Interviewer: The target is the 16S rRNA methyltransferase RsmD: MRLSGGERSGQRLAAPRGSRTRPTPAKVREALFAVLGKRVEGARVLDLFAGSGALGFEAISRGAASVVFVDNDANAVMSIRRNAVRLIPDPERWRILPMTASRALRTLRGTFDVVLVDPPYQRGAAEELTLLMQRGLLAQSGVAVVEHPSSARATLPASLSLLKQTRYGDTALTFAIVRGDGETVPEDRVQTVASRRSSPAKTPGGRRRPGTR

The starting design is a 66-residue minibinder: QKLTEDELFLEMFKIFSSSKTAEEFKSKLRKFLKEHPDYEKEVSERVKRYKDIYIEPLEEEEKEAQ

Computed backbone of the complex, before any changes:
């Protein structure tokens, strides 16, 4: 797997051994950061279900100030450590929390400008988004990005507003921001964001390989 | 017995992830150190340096279970 943009573009990431979940495809990762644009520059990034760390490493490569990687899988954590030592020489710019997202969110302090949420096994992230907002961890100008199946809706707590949604085959990205003070959403209408197709895409002749743990 | 850096990290991670309280973590860690006494200073310094990883999450969970 290779980083697609920024200072470290083209650099290879070692994959976690034995992973059962697929890494985010490079096409989807590239699209994610195209939407984020300048929000990544100087950003404090939280990669809440880091896996290989590809999203967090891409953010650093594109000028993020720092990244916190969260993952409870030992193989993922070891892979992130190995790659971070190589790709981010300044140890003050990265941190690994080898724990569940829930545990991390209850312990983390401060705020993040970009929060990346890619939970495994199509389980959704509604609980983590609620906790993120309850703990005040998303900066006022920050953005949360949820990767989820195109067939599913991202459930957003009332404190988040939809910024944008994109779709790439079976994968959707939902971008959410802190709701403005004067905007009120009725409680019986917690936002559920339908996937939106950007365009049909032909599958290339090759297959993407599953991630390794 | 000599552990690689990765092996030491992994053992501490296993002990942490299997622990429900800070005292349980410390107790299991002491048991590990009986088998690896040469690492006592290094392990103690890592727990101190990374208490927001190894200690604070467990203490926070203890408070919520109250």

How does it sit?

Designer: Every structure and every effect of a substitution here is inferred from computer prediction, not measured. Binder helix 1 lays Phe9, Phe13 and Phe16 across a target surface that includes Val77, Met78, Pro98 and Met99, while its Glu5 and Asp6 pair with target Arg81. Helix 4 adds packing through Ile53 and Pro57, and its acidic residues meet target Arg95, Arg103 and Arg106.

Interviewer: Binder Tyr50, in a loop, has no stable contact with the target. What is the expected affinity change with asparagine in its place?

Designer: An increase, so this variant becomes the template, the design that further substitutions are made on and compared with. Asn50 hydrogen-bonds to target Arg95, and binder Ile53 now rests against that arginine too. The short amide probably fits where the bulky ring finds no partner.

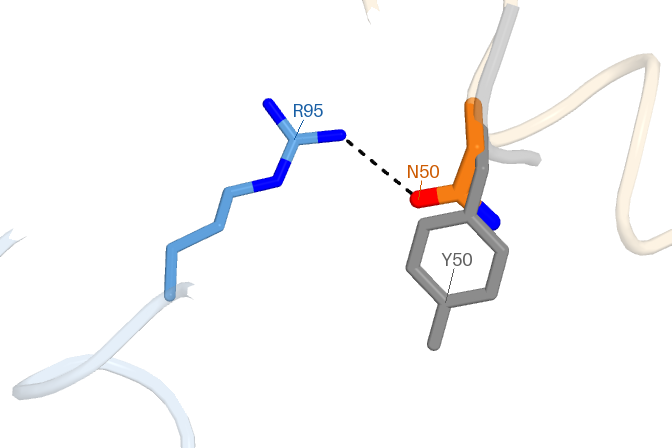
Asparagine (orange) in place of Tyr50 (gray), with target Arg95 (blue). Each close-up shows one of several predicted models, with close polar atoms joined by dashes; the discussion ignores those that don't recur across predictions.

Interviewer: Binder Pro57, in helix 4, lies against target Met99, Arg103 and Thr107. Tell me if threonine in its place compromises binding.

Designer: No, predicted binding is about the same, and the template keeps proline. Thr57 still meets Arg103 and hydrogen-bonds to Thr107, but leaves Met99. Elsewhere, contacts form with target Glu92 and Trp94 while the polar links to target Arg95 disappear, so gains and losses may cancel.

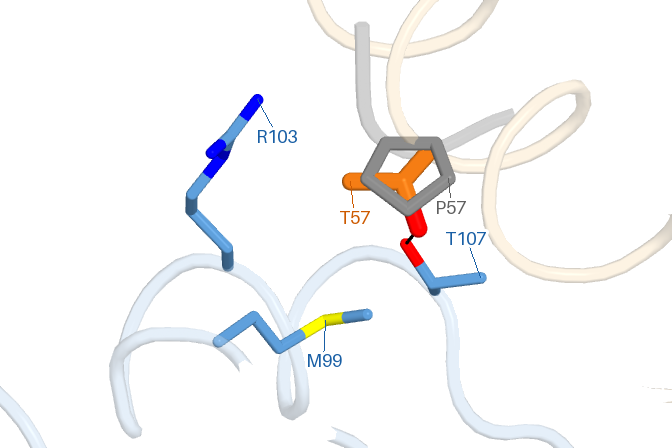
Threonine in place of Pro57, with target Met99, Arg103 and Thr107.

Interviewer: Binder Phe13, in helix 1, touches target Asn72, Asp73, Ala74, Val77 and Pro98. How would tryptophan in its place change the interaction?

Designer: It is predicted to weaken it greatly. The binder can no longer be placed reliably, which suggests the double ring is too large for this site.

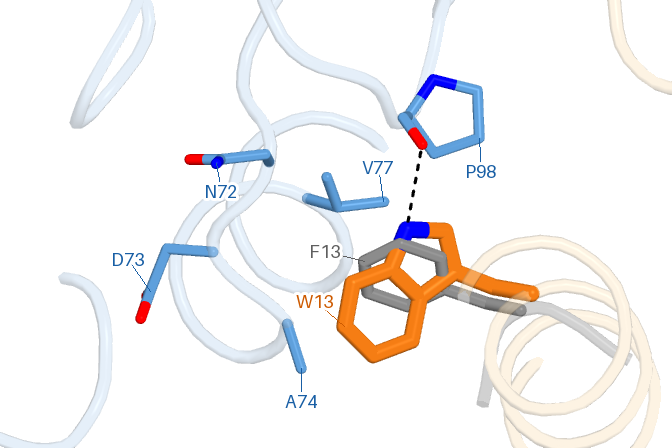
Tryptophan in place of Phe13, with target Ala74, Val77 and Pro98.

Interviewer: Binder Asp6 touches target Met78 and forms a salt bridge with Arg81. How does tryptophan in its place fare against the template?

Designer: Far worse in the prediction, with no dependable bound arrangement. Losing the charge, adding bulk or both could be responsible.

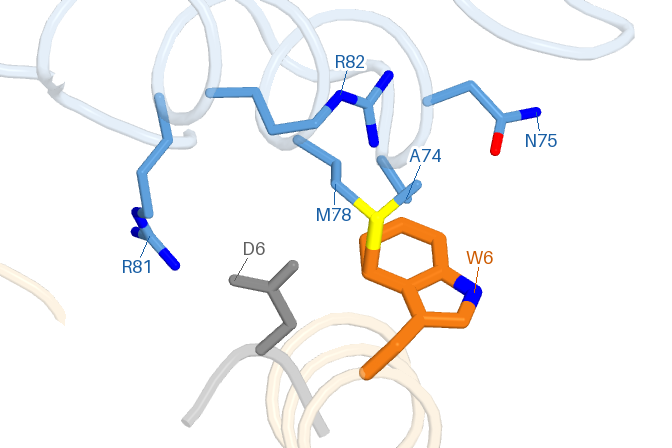
Tryptophan in place of Asp6, with target Met78, Arg81 and Arg82.

Interviewer: Binder Leu10 contacts target Met78, and binder Glu60 contacts target Arg106. With tyrosine in place of Leu10 and leucine in place of Glu60, would binding suffer?

Designer: No, predicted binding improves, and both enter the template. Each keeps its partner. Tyrosine may offer the methionine a broader face, and leucine may suit the arginine's hydrocarbon stem, but this step cannot divide the credit.

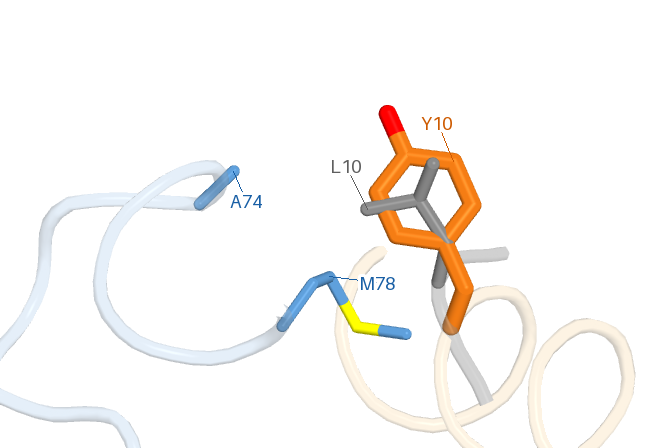
Tyrosine in place of Leu10, with target Ala74 and Met78.

Interviewer: Binder Phe16 rests on target Met99 and Arg103. What affinity change is expected with valine in its place?

Designer: A decrease. Val16 loses Met99 and only grazes Arg103, so it is probably too short to span the gap from helix 1.

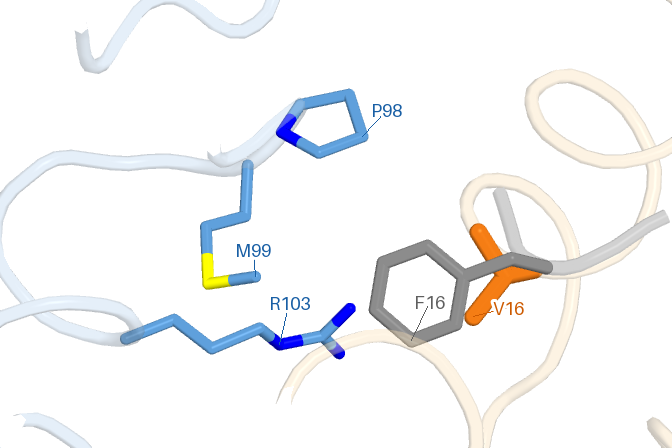
Valine in place of Phe16, with target Pro98, Met99 and Arg103.

Interviewer: Binder Phe13 now sits against target Ala74, Val77 and Pro98, and binder Glu64 pairs with target Arg106. Tell me if methionine in place of Phe13, with alanine in place of Glu64, compromises binding.

Designer: Yes, modelled binding is severely compromised. Met13 keeps the ring's partners, but Ala64 loses the salt bridge. Other contacts rearrange, and binder Asn50 loses its hydrogen bond. Either the more flexible side chain or the missing charge could be the cause.

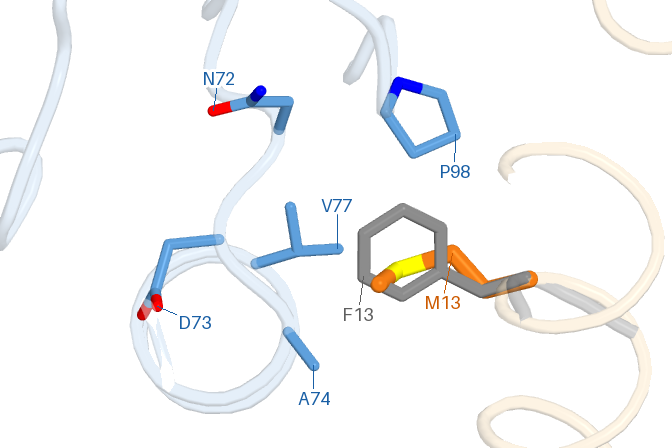
Methionine in place of Phe13, with the old binder overlaid on the new pose near target Ala74, Val77 and Pro98.

Interviewer: Binder Ser19, in a loop, just brushes target Arg103. How would glutamate in its place change the interaction?

Designer: It would weaken it sharply, by the prediction, and no trustworthy pose emerges. An acid near an arginine sounds favorable, and the contacts don't explain the loss.

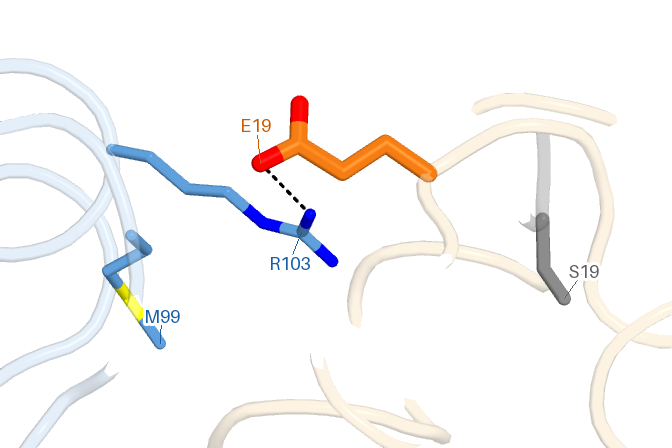
Glutamate in place of Ser19, with target Met99 and Arg103.

Interviewer: Binder Phe9, in helix 1, nestles against target Val77, Met78 and Arg81. How does alanine in its place compare with the template?

Designer: It is predicted to fare far worse, with no clear placement on the target. A methyl group presumably leaves most of that nonpolar patch uncovered.

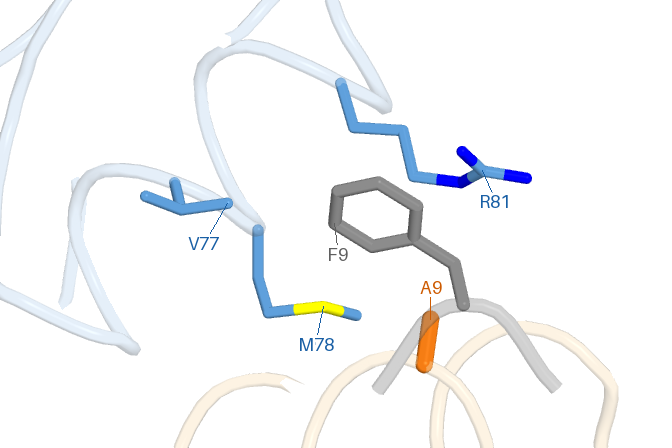
Alanine in place of Phe9, with target Val77, Met78 and Arg81.

Interviewer: Binder Glu5 pairs with target Arg81, and binder Ile53 touches target Arg95, Leu97, Pro98 and Met99. Would binding suffer with aspartate in place of Glu5 and leucine in place of Ile53?

Designer: Yes, computed binding suffers badly, and the template is unchanged. Asp5 keeps the salt bridge, whereas Leu53 loses Arg95 and Met99. That hints at leucine's different branching, though this step alone cannot separate the two.

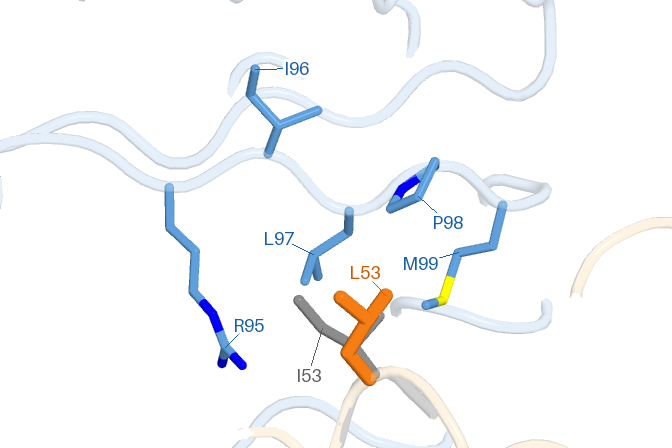
Leucine in place of Ile53, with target Arg95, Leu97, Pro98 and Met99.

Interviewer: What is the expected affinity change with leucine in place of binder Phe13, the ring against target Ala74, Val77 and Pro98?

Designer: A decrease. Leu13 holds Val77 and Pro98 but misses Ala74, and binder Ile53 slips off target Met99. Being hydrophobic seems insufficient here without the ring's reach and shape.

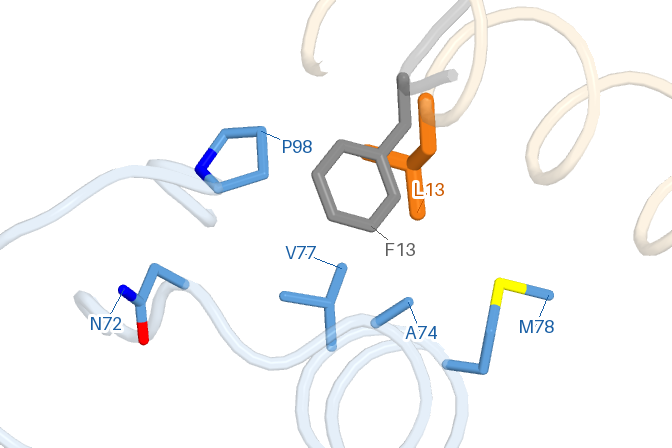
Leucine in place of Phe13, with target Ala74, Val77 and Pro98.

Interviewer: Tell me if glutamine in place of binder Phe9, which covers target Val77, Met78 and Arg81, compromises binding.

Designer: Yes, predicted binding falls steeply, and no convincing complex forms. Glutamine is longer than alanine, but its polar amide is probably a poor match for valine and methionine.

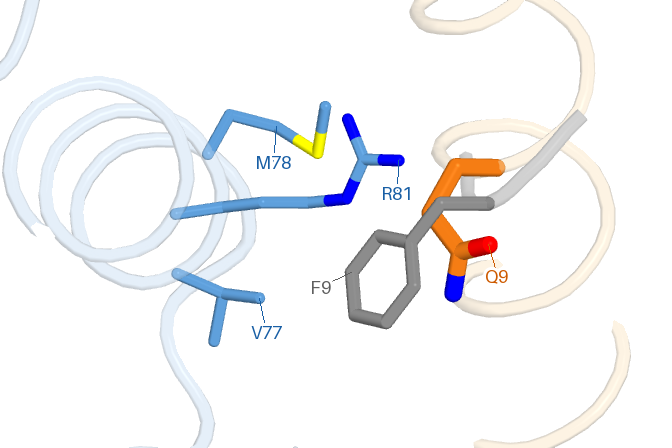
Glutamine in place of Phe9, with target Val77, Met78 and Arg81.

Interviewer: Binder Asp6 still meets target Met78 and Arg81. On the template with Tyr10 and Leu60, how would tryptophan in its place change the interaction?

Designer: Again the prediction is a much weaker interaction, without a reliable pose. The same result in both backgrounds suggests that a small acid suits this spot.

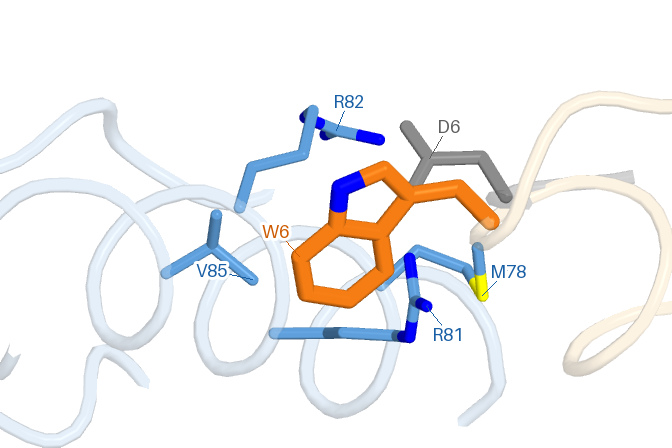
Tryptophan in place of Asp6, overlaid on the earlier design's pose, with target Met78, Arg81, Arg82 and Val85.

Interviewer: How does histidine in place of binder Phe9 fare, at that same patch of target Val77, Met78 and Arg81?

Designer: Far worse than the template, as modelled. The binder shifts, His9 only skims target Ala74 and Met78, and binder Glu5 and Asp6 both lose their salt bridges to Arg81. Together with alanine and glutamine, this suggests the site needs a large nonpolar side chain, which may also hold the neighboring acids in position.

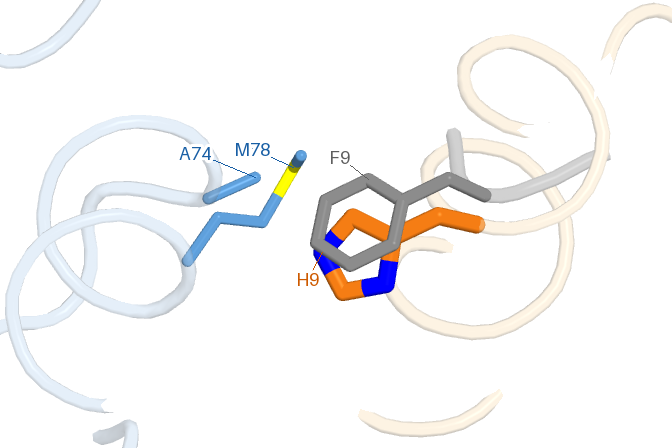
Histidine in place of Phe9, with the old binder overlaid on the new pose near target Ala74 and Met78.

Interviewer: Binder Glu5 pairs with target Arg81. If aspartate took its place with no other substitution, would binding suffer?

Designer: No, binding is predicted to improve, and Asp5 joins the template. The salt bridge persists, so the contacts don't explain the gain, though a shorter side chain may give up less freedom on pairing. This also points to Leu53 as the likely problem in the earlier combination.

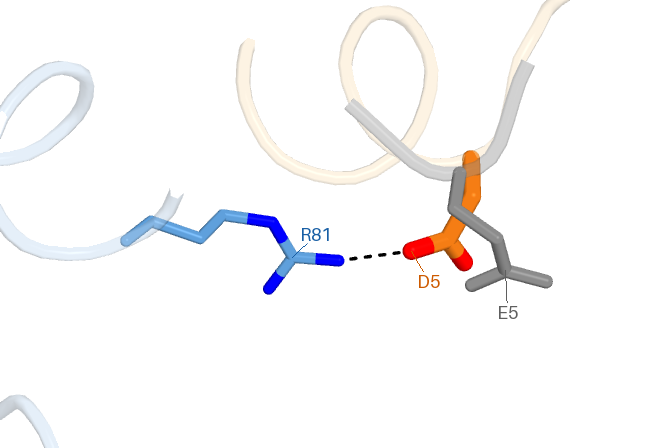
Aspartate in place of Glu5, with target Arg81.

Interviewer: Binder Phe13 now touches target Asp73, Ala74, Val77 and Pro98, and binder Pro57 touches target Met99, Arg103 and Thr107. What affinity change is expected with valine in place of Phe13 and threonine in place of Pro57?

Designer: A large decrease. Val13 reaches only Pro98, while Thr57 keeps Met99 and Arg103 and hydrogen-bonds to Thr107. Binder Asp5 loses its salt bridge, and the polar links to target Arg95 vanish. Valine probably underfills its site, but either substitution could contribute.

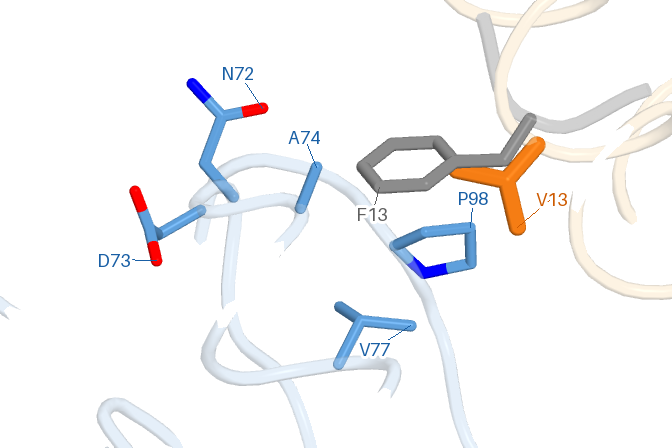
Valine in place of Phe13, with target Asp73, Ala74, Val77 and Pro98.

Interviewer: Tell me if threonine alone in place of binder Pro57, beside target Met99, Arg103 and Thr107, compromises this template's binding.

Designer: Yes, predicted binding is far weaker. Thr57 touches Arg103, hydrogen-bonds to Thr107 and loses Met99, just as it does where the substitution is neutral, so those contacts don't explain the difference. The template now carries Asp5, Tyr10 and Leu60, and tolerance apparently depends on that background.

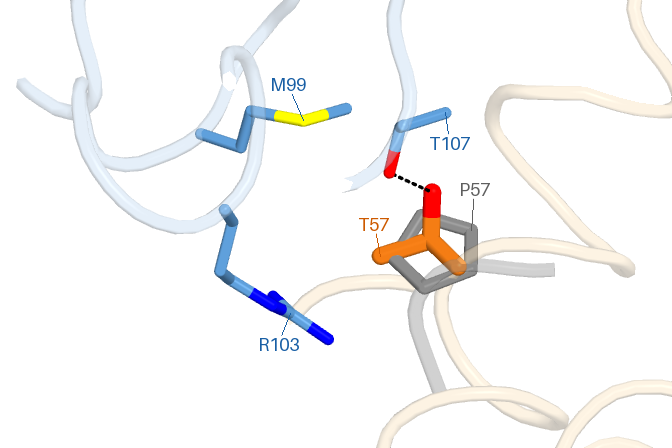
Threonine in place of Pro57, with target Met99, Arg103 and Thr107.

Interviewer: Which design comes out best overall?

Designer: The one with aspartate in place of Glu5, tyrosine in place of Leu10, asparagine in place of Tyr50 and leucine in place of Glu60. It is predicted to bind far better than the starting design, with a confidently modelled interface.

Its sequence is: QKLTDDELFYEMFKIFSSSKTAEEFKSKLRKFLKEHPDYEKEVSERVKRNKDIYIEPLELEEKEAQ

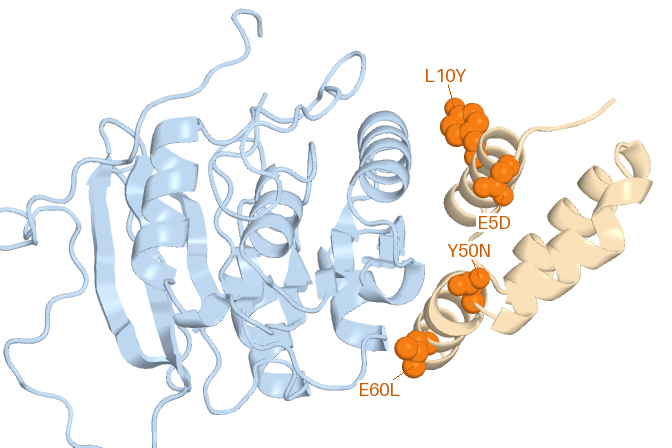
The final complex, with the target pale blue, the binder pale orange and the side chains that differ from the start as orange spheres.

Interviewer: What does this target want from a binder?

Designer: The predictions favor a closely fitted nonpolar center, bordered by partners for the target's arginines. On binder helix 1, that means phenylalanine at 9 against target Val77 and Met78, at 13 against target Ala74, Val77 and Pro98, and at 16 against target Met99 and Arg103. On helix 4, they favor Ile53 and Pro57 around target Met99. Binder Tyr10 and Leu60 are supported as a pair.

At the border, they favor short acids at binder positions 5 and 6 for target Arg81, and asparagine at 50 for target Arg95. Binder Asp52, Glu56 and Glu61 pair with target Arg95, Arg109 and Arg103 respectively, though no step tests them.

The predictions argue against small or polar residues at binder position 9, a larger ring or an aliphatic side chain at 13, valine at 16, tryptophan at 6, glutamate at 19, threonine at 57 in the final background, and probably leucine at 53.